# Mutating a nanobody against a thioredoxin-like protein

The surface this nanobody covers is one face of a helix, where acidic and basic side chains surround a small hydrophobic patch, together with a neighbouring loop and the start of a second helix. It belongs to a thioredoxin-like fold domain-containing protein from Alphaproteobacteria.

Target sequence: MKLNISKFLIICIFFIFSKHEIVKAKTDEEIFLGNKDAKIIVIEYASMTCSHCANFHKEVYPKIKENYIDTNKIKFIFRDFPLDKQALFGSVLAKCAPKEKYFDFVKLILNTQKKWIASDNTFQDKLKNIGKLAGLNENKINTCFKDEQIVDNILKSRSDAEKKYNITSTPSLIINEKKYSAMSYETFEKIIESLIN

Starting nanobody: QVQLVETGGGLVQPGGSLRLSCAASGFTIDVFINGWARQVPGKGLEWVSRIFIAGSTDYQDSVKGRFTISRDNAKSTVYLQMNSLKPEDTAVYYCAKEVILGDRLQRLWGQGTQVTVSS

Predicted structure:
């Protein structure tokens, strides 16, 4: 009776999928740009309300992207370090985006700070409007803003950064486990070129 | 101002158990992370455990399986159950709470409670 071979193969496939799901959940769920296997890993810690973070993404990051990310010379990771309540909600909006659009939303939220940062509680509605204009469903945004797991992941990023790297300001860069403050592209280039060569 | 008060420290023999409590006093505040850190003699301050809004937890490797963090949100209280205590767990234990004050994310610290594990 050969029915057991087919059922056994289904069980084996299911067990393999379960094992792969566990490994995938324990290894690397973090969104990155560039080369997964790059020897040089760059982590940016930023707050969505930080003007220096917006300036970094406007003036420095495009050169990093062109010369090192798009050329597969580095692995680039963005991590949340919210300094205030509004930054926390900005980070939630970015996490609400599909994974493939995450970095586009980070850039959008940082580049539009003047449109959504407010001295009162109107910032939430302003952030929601940015998300809707960028293609997110309003009900999805409302759900994300109330999602305690998304909030926990963002606050865990902040807490881990303080613990591991003693990060106290933004933007901060971690380049191969060494902490740097905000820098020019030229300084970044010197550091990376010394690590490549 | 908000004050964090730790209780439950003391002297215990190796293999013993203690339960630390940390309550906020003064007024109610929104707490995003509750945690415990310790100051071990001759070492810097090191985190021990955290509990997040959604209930996920983290532990320092040296305490995993022995320590359990929990909370009672109605009482604004966080607990640390410490089992199978070792002499190297001797430290001043501090409660930490990450909160929003004046639209800023800040960490509040308690005054500390001594835990001594000794024969």
């Amino acid at each position: 009776m050969k029915l057991n071979i087919s059922k056994f193969l289904i069980i084996c496939i299911f067990f393999i999928f379960s094992k792969h799901e566990i490994v995938k959940a324990k290894t690397d769920e973090e969104i990155f740009l560039g080369n997964k296997d790059a020897k040089i890993i760059v982590i940016e810690y930023a707050s969505m309300t930080c003007s220096h973070c917006a300036n970094f993404h406007k003036e420095v990051y495009p050169k990093i992207k062109e010369n090192y990310i798009d050329t597969n010379k580095i692995k680039f990771i963005f991590r949340d370090f919210p300094l205030d309540k509004q930054a926390l909600f900005g980070s939630v909006l970015a996490k609400c985006a599909p994974k493939e659009k995450y970095f586009d939303f980070v850039k959008l939220i940082l580049n539009t700070q003047k449109k959504w940062i407010a001295s009162d509680n109107t910032f939430q509605d302003k952030l929601k409007n940015i998300g809707k204009l960028a293609g997110l469903n309003e009900n999805k945004i409302n759900t994300c803003f109330k999602d305690e797991q998304i909030v926990d992941n963002i606050l865990k990023s902040r807490s881990d950064a303080e613990k591991k790297y003693n990060i106290t300001s933004t933007p901060s860069l971690i380049i191969n486990e060494k902490k740097y403050s905000a820098m020019s592209y030229e300084t970044f280039e010197k550091i990376i070129e010394s690590l490549i060569n | 101002q908000v004050q964090l008060v730790e209780t439950g420290g003391g002297l215990v023999q190796p293999g013993g158990s203690l339960r630390l409590s940390c309550a906020a006093s003064g007024f109610t505040i929104d707490v995003f992370i509750n945690g415990w850190a310790r100051q071990v003699p001759g070492k810097g301050l090191e985190w021990v455990s955290r509990i997040f809004i959604a209930g996920s937890t983290d532990y320092q490797d040296s305490v995993k399986g022995r320590f359990t963090i929990s909370r009672d949100n109605a009482k604004s209280t966080v607990y640390l159950q410490m089992n199978s205590l070792k002499p190297e767990d001797t430290a001043v234990y501090y409660c930490a709470k990450e909160v929003i004050l004046g639209d800023r994310l800040q960490r509040l610290w308690g005054q500390g409670t001594q835990v001594t594990v000794s024969s």

All structures and binding changes here are computed from modelled interfaces, not measured. Numbering is sequential along each chain and follows no antibody scheme. Each mutant is built on and compared with the template, the best design so far.

## A54S + E98L

Problem: The binder's Ala54, in CDR2, rests on target Glu148 and hydrogen-bonds to Asp152 through its backbone. Glu98, in CDR3, forms a salt bridge with target Arg158 but lies near Glu162. What do serine and leucine do?

Solution: Predicted binding is stronger, and both mutations enter the template. Ser54 adds a hydrogen bond to Asp152. Leu98 packs against target Leu155, and this contact, with less charge repulsion, probably outweighs the lost salt bridge.

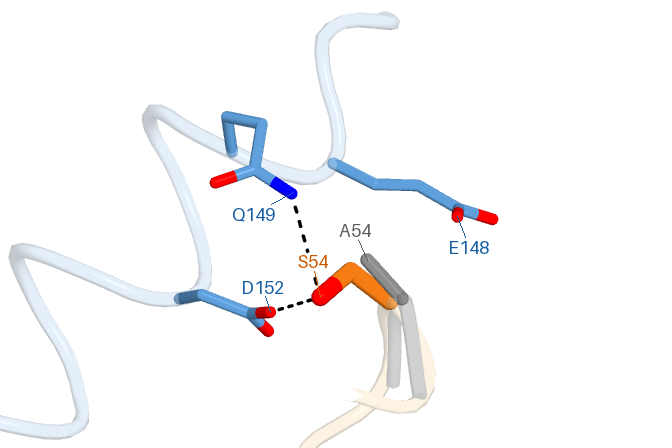
A54S is overlaid on the new pose, with the old side chain gray, the new one orange and target Glu148, Gln149 and Asp152 blue. Only one of the repeated predictions is pictured each time, with dashes for its possible hydrogen bonds; the text follows the consensus of the predictions, so the two can differ.

## S54R + L105W

Problem: The binder's Ser54 bonds twice to target Asp152. Leu105, in CDR3, lies against target Pro82 and Asp84, with backbone hydrogen bonds to Leu83 and Arg158. How do larger side chains fare?

Solution: This mutant is predicted to bind worse. Arg54 reaches target Glu148 and Val151, and Trp105 meets Leu83, Asp84 and Arg158. However, the pose shifts, perhaps to fit the bulk, and binder Asp103 loses its backbone bond to target Lys85.

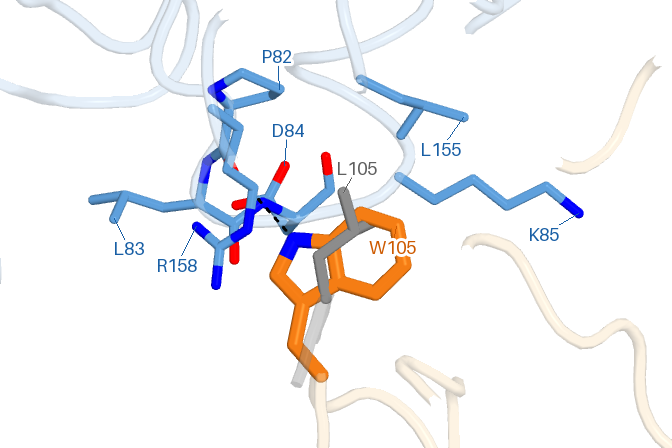
L105W is shown with target Pro82, Leu83, Asp84 and Arg158.

## I53T + L105H

Problem: The binder's Ile53, in CDR2, bonds to target Asp152 through its backbone, while Leu105 sits against the target's Pro82 loop. What if both become polar?

Solution: The modelled interface deteriorates sharply, leaving no reliable pose. Lost hydrophobic packing is a plausible cause, but either mutation could be responsible.

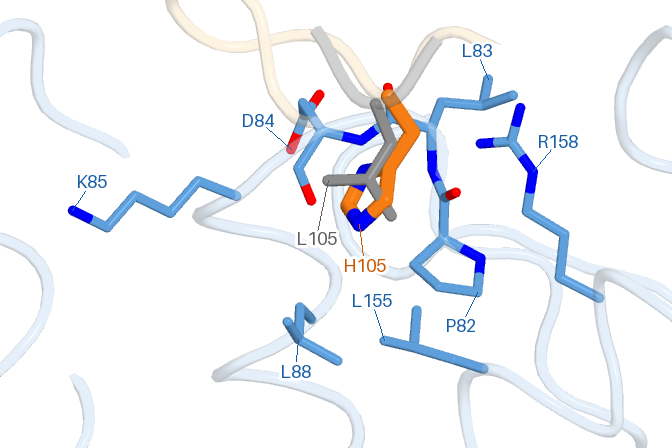
L105H is laid onto the template's pose near target Pro82, Leu83 and Asp84.

## R104Y + L105D

Problem: In the binder's CDR3, Arg104 only grazes target Leu83 and Asp84, whereas Leu105 nestles against that loop. What follows from tyrosine and aspartate?

Solution: Predicted binding is much weaker, and the nanobody cannot be placed with confidence. Asp105 would bring a negative charge near target Asp84, which may repel it.

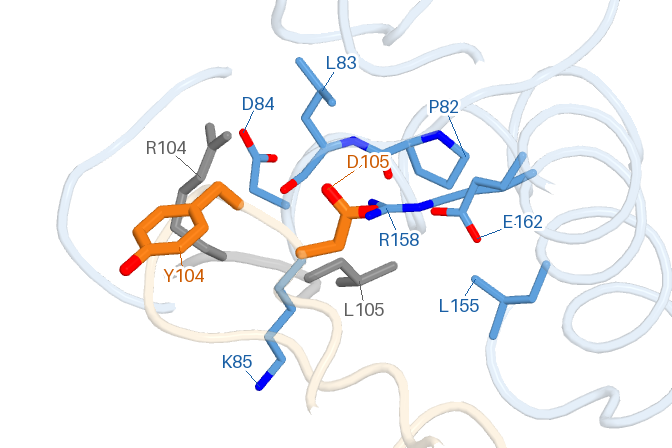
R104Y + L105D is laid onto the template's pose beside target Leu83, Asp84 and Arg158.

## I33Y + R50K

Problem: The binder's Ile33, in CDR1, touches target Leu155. Arg50, in CDR2, hydrogen-bonds to target Ser159 and pairs with Asp160, close to the positive Lys156 and Lys163. How do tyrosine and lysine compare?

Solution: The pair is expected to hurt greatly, and no dependable pose emerges. Lysine keeps the charge but may not bridge both of arginine's partners, or tyrosine may crowd Leu155.

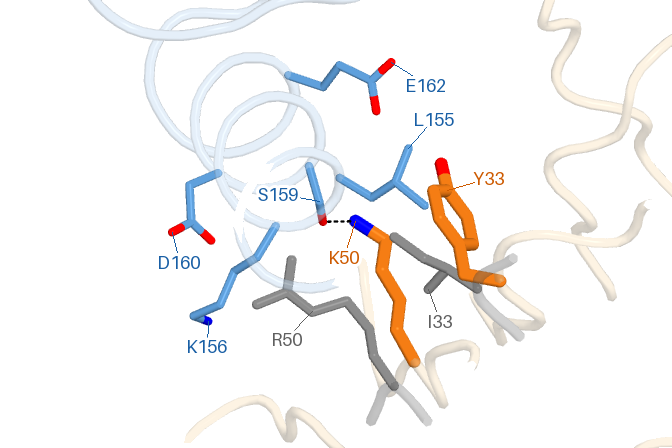
I33Y + R50K appears with target Leu155, Ser159 and Asp160.

## R50Y + I53Y

Problem: Binder Arg50 engages target Ser159 and Asp160, and binder Ile53 offers its backbone to Asp152. What do two tyrosines do?

Solution: They are predicted to be strongly deleterious, with the pose left uncertain. Tyrosine cannot replace the salt bridge, although bulk at position 53 could also matter.

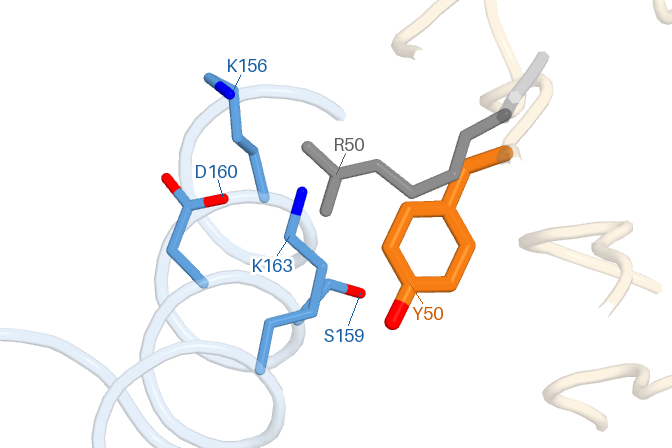
R50Y is drawn with target Lys156, Ser159, Asp160 and Lys163.

## F52K + L105V

Problem: The binder's Phe52, in CDR2, lies across target Asp152 and Lys156, while Leu105 contacts target Pro82 and Asp84. What happens with lysine and valine?

Solution: The mutant is predicted to bind far worse and has no trustworthy pose. Lys52 might be repelled by Lys156, and valine might be too short to pack against the loop.

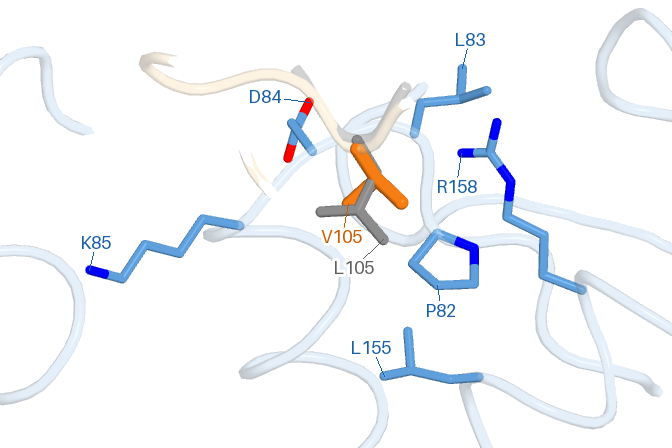
L105V is shown beside target Pro82, Leu83 and Asp84.

## F52L

Problem: The ring of binder Phe52 covers target Asp152 and Lys156. What does leucine change?

Solution: Predicted binding is weaker. Leu52 keeps the Asp152 contact but loses Lys156, suggesting that the broad ring better spans this turn of helix.

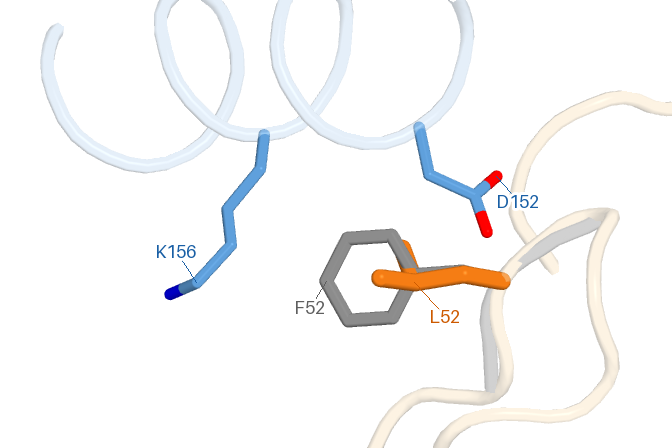
F52L appears with target Asp152 and Lys156.

## L98N + R104K

Problem: Binder Leu98 leans on target Leu155, and binder Arg104 brushes Leu83 and Asp84. How do asparagine and lysine perform?

Solution: The modelled interface deteriorates greatly, and its geometry is unresolved. Asn98 is the likelier cause, since it offers neither leucine's hydrophobic surface nor the original glutamate's salt bridge, but Lys104 may contribute.

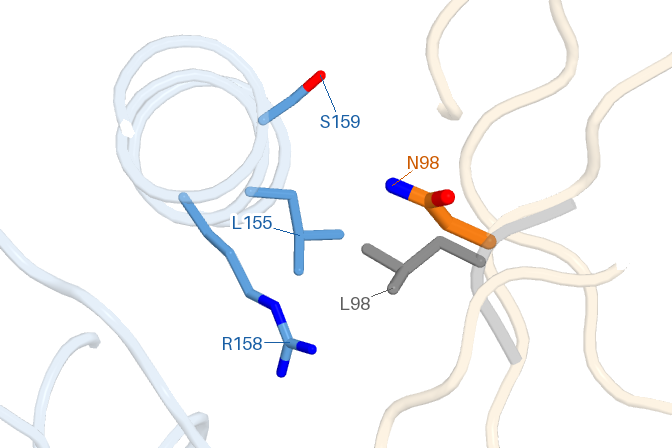
L98N is drawn near target Leu155, Arg158 and Ser159.

## F32Y + D103Y

Problem: The binder's Phe32, in CDR1, contacts target Leu88 and Leu155. Asp103, in CDR3, shares a backbone hydrogen bond with target Lys85. What does tyrosine do at both sites?

Solution: The pair is predicted to be roughly neutral, so the template stays. Tyr32 keeps both leucine contacts, while Tyr103 only skims the target. New contacts, from binder Ser56 to target Asp152 and binder Leu105 to target Leu83, may offset the lost bond.

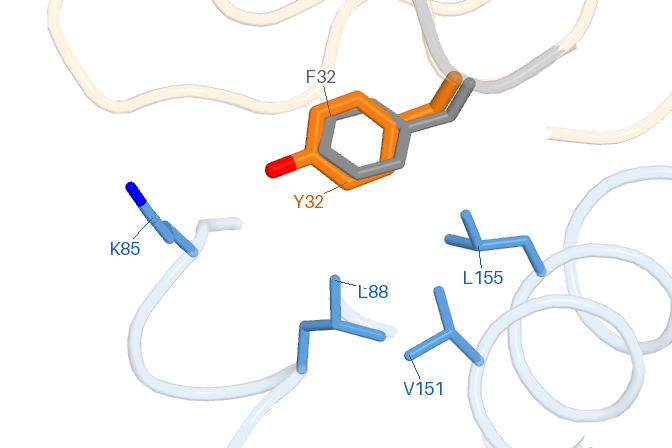
F32Y is shown with target Leu88, Val151 and Leu155.

## S54A

Problem: Binder Ser54 bonds to target Asp152 through both backbone and hydroxyl. What if alanine returns?

Solution: Predicted binding is about the same, and the template keeps serine. Ala54 retains only the backbone bond, so the hydroxyl seems to add little. This points to E98L as the source of the first mutant's gain.

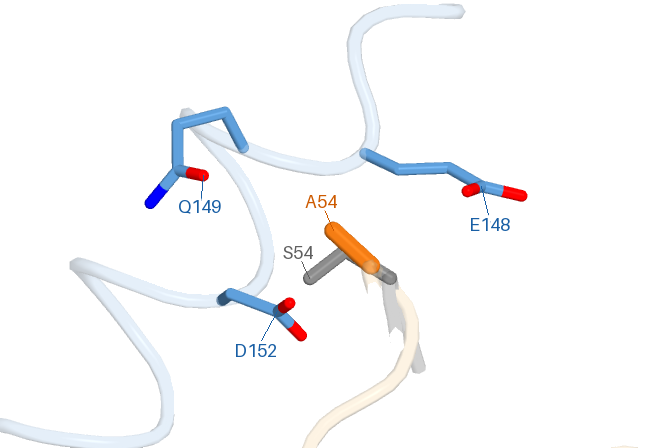
S54A appears beside target Glu148, Gln149 and Asp152.

## F52Y + L98S

Problem: Binder Phe52 rests on target Asp152 and Lys156, and binder Leu98 on Leu155. How do two hydroxyl-bearing replacements fare?

Solution: They are expected to hurt badly, and no convincing pose is found. As with asparagine, a small polar residue at 98 may forfeit packing, though the effect of Tyr52 cannot be separated.

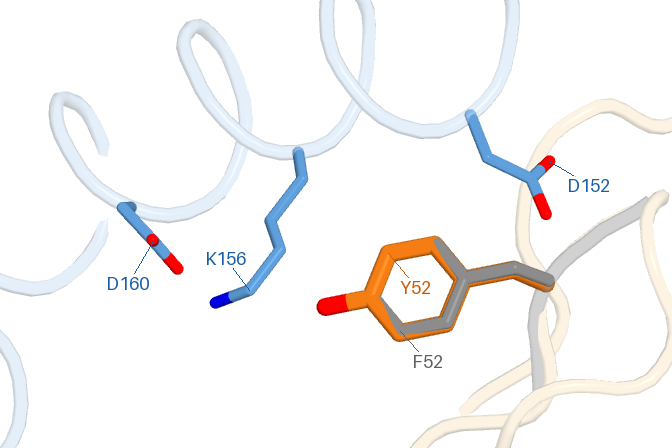
F52Y is laid onto the template's pose by target Asp152, Lys156 and Asp160.

## F52Y + L105D

Problem: Binder Phe52 meets the target helix at Asp152 and Lys156, and binder Leu105 meets the loop at Pro82 and Asp84. What do tyrosine and aspartate do?

Solution: Predicted binding is far weaker, without a credible pose. Charge repulsion from Asp84 could explain this, so Tyr52 still cannot be judged alone.

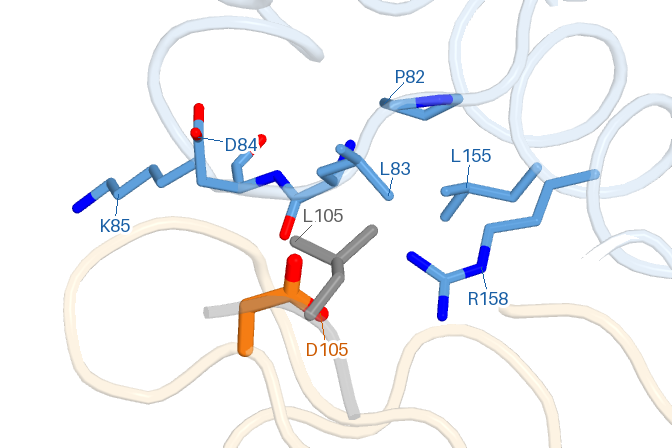
L105D from this pair is laid onto the template's pose near target Pro82, Asp84 and Arg158.

## L105D

Problem: Binder Leu105 touches target Pro82 and Asp84, its backbone bonded to Leu83 and Arg158. What does aspartate do alone?

Solution: It is predicted to be severely deleterious and leaves the pose in doubt, enough to account for both pairs containing it. A short carboxylate probably packs poorly here and repels Asp84.

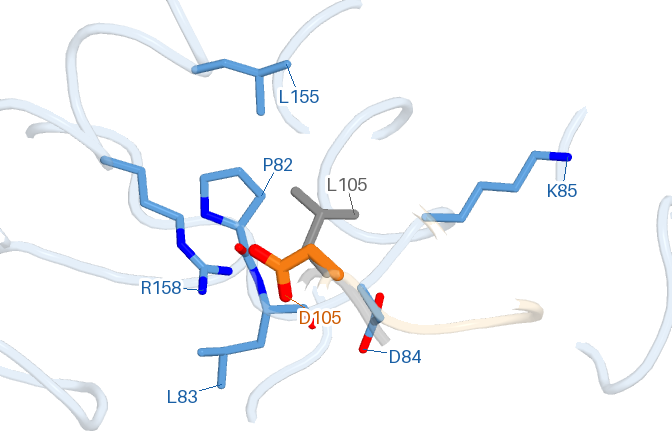
L105D alone is laid onto the template's pose near target Pro82, Leu83 and Asp84.

## F52N

Problem: Binder Phe52 spans target Asp152 and Lys156. How does a small amide suit these charged neighbours?

Solution: This mutant is predicted to bind much worse. Asn52 touches only Asp152, and binder Arg50 loses its bond to target Ser159, although binder Leu105 gains contact with Leu83. Given leucine's milder loss, both size and hydrophobicity seem to matter at 52.

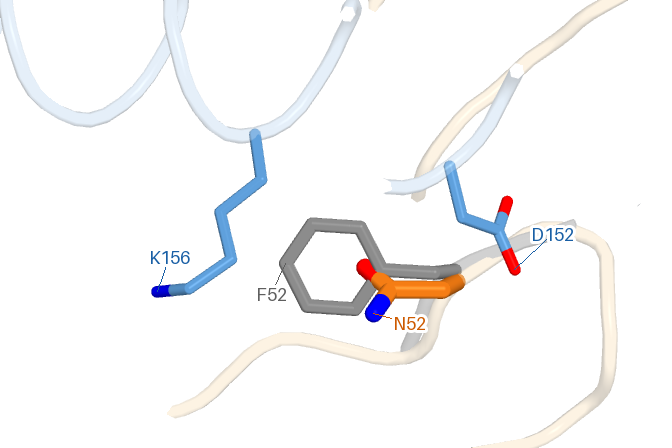
F52N is drawn with target Asp152 and Lys156.

## F32L

Problem: Binder Phe32 sits against target Leu88 and Leu155. What happens with a smaller hydrophobic residue?

Solution: The modelled interface improves, and F32L joins the template. Leu32 keeps Leu155 and gives up Leu88, so the contacts do not explain the gain.

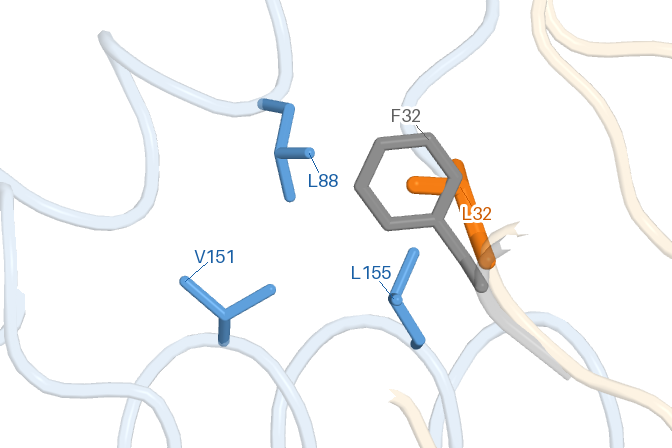
F32L appears with target Leu88, Val151 and Leu155.

## S56N + L105I

Problem: In this template, binder Ser56 in CDR2 hydrogen-bonds to target Asp152. Binder Leu105 contacts Pro82 and Asp84 and pairs its backbone with Leu83. What do asparagine and isoleucine change?

Solution: Together they are expected to help, and both are carried forward. Asn56 bonds to target Gln149 as well as Asp152. Ile105 keeps leucine's contacts, adding packing against target Leu83 and Arg158 and a backbone bond to Arg158. The amide's reach, isoleucine's shape or both may be responsible.

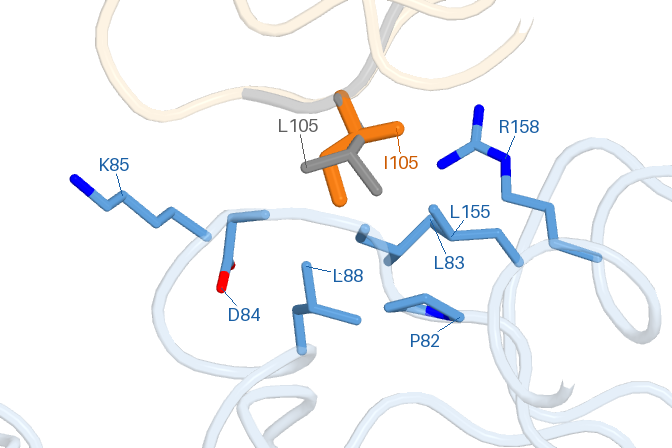
L105I is shown among target Pro82, Leu83, Asp84 and Arg158.

## S54F + R107F

Problem: Binder Ser54 touches target Glu148 and bonds twice to Asp152. Arg107, in CDR3, hydrogen-bonds to target Ser159 and forms a salt bridge with Glu162. How do two phenylalanines fare?

Solution: Predicted binding is much weaker. In a shifted pose, Phe54 lies on target Glu148, Val151 and Asp152, and Phe107 on Ser159 and Glu162. Both sites lose their polar bonds, as does binder Ile53, and binder Asn56 releases Gln149. The new packing apparently cannot compensate.

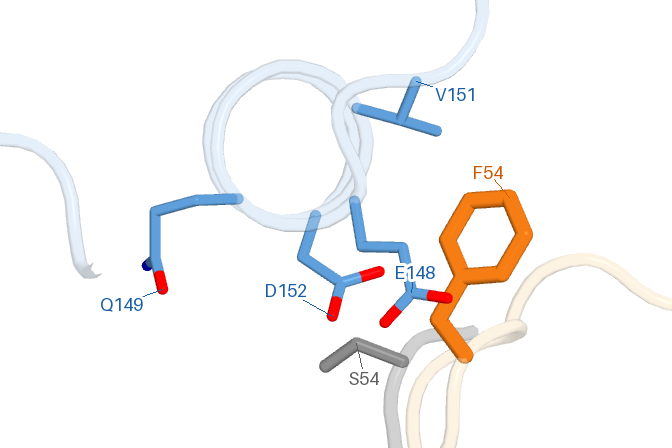
S54F is drawn with target Glu148, Gln149, Val151 and Asp152.

## What this target wants from a binder

The best design carries F32L + A54S + S56N + E98L + L105I. It is predicted to bind far better than the starting nanobody, with a confidently modelled interface.

Final sequence: QVQLVETGGGLVQPGGSLRLSCAASGFTIDVLINGWARQVPGKGLEWVSRIFISGNTDYQDSVKGRFTISRDNAKSTVYLQMNSLKPEDTAVYYCAKLVILGDRIQRLWGQGTQVTVSS

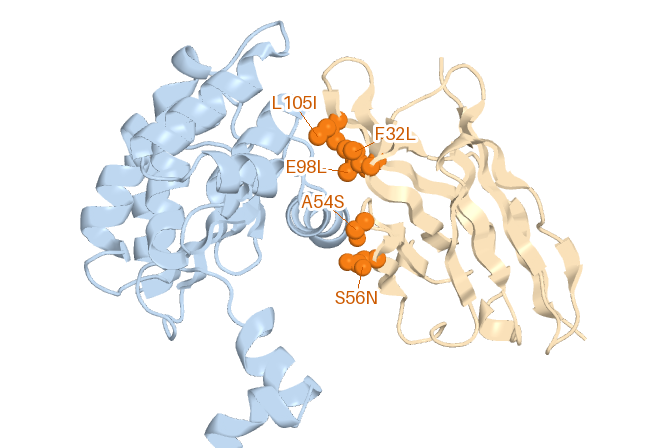
The final complex shows the target in pale blue and the binder in pale orange, with side chains that differ from the start as orange spheres.

The predictions favor aliphatic binder residues around target Leu155 and Arg158: leucine at 32, beside the retained Ile33, and leucine at 98, which in the final model rests on Arg158. They favor phenylalanine at 52 across target Asp152 and Lys156, and isoleucine or leucine at 105 against the loop from Pro82 to Asp84.

Around this packing, the favored design matches polar target groups with polar partners. Binder positions 53, 54 and 56 hydrogen-bond to Asp152, with alanine or serine serving about equally at 54. Binder Arg50 and Arg107 pair with target Asp160 and Glu162, though neither was mutated alone.

The predictions argue most directly against aspartate at 105 and leucine or asparagine at 52. Paired mutations also suggest avoiding small polar residues at 98, bulky ones at 54 and the loss of either arginine's salt bridge.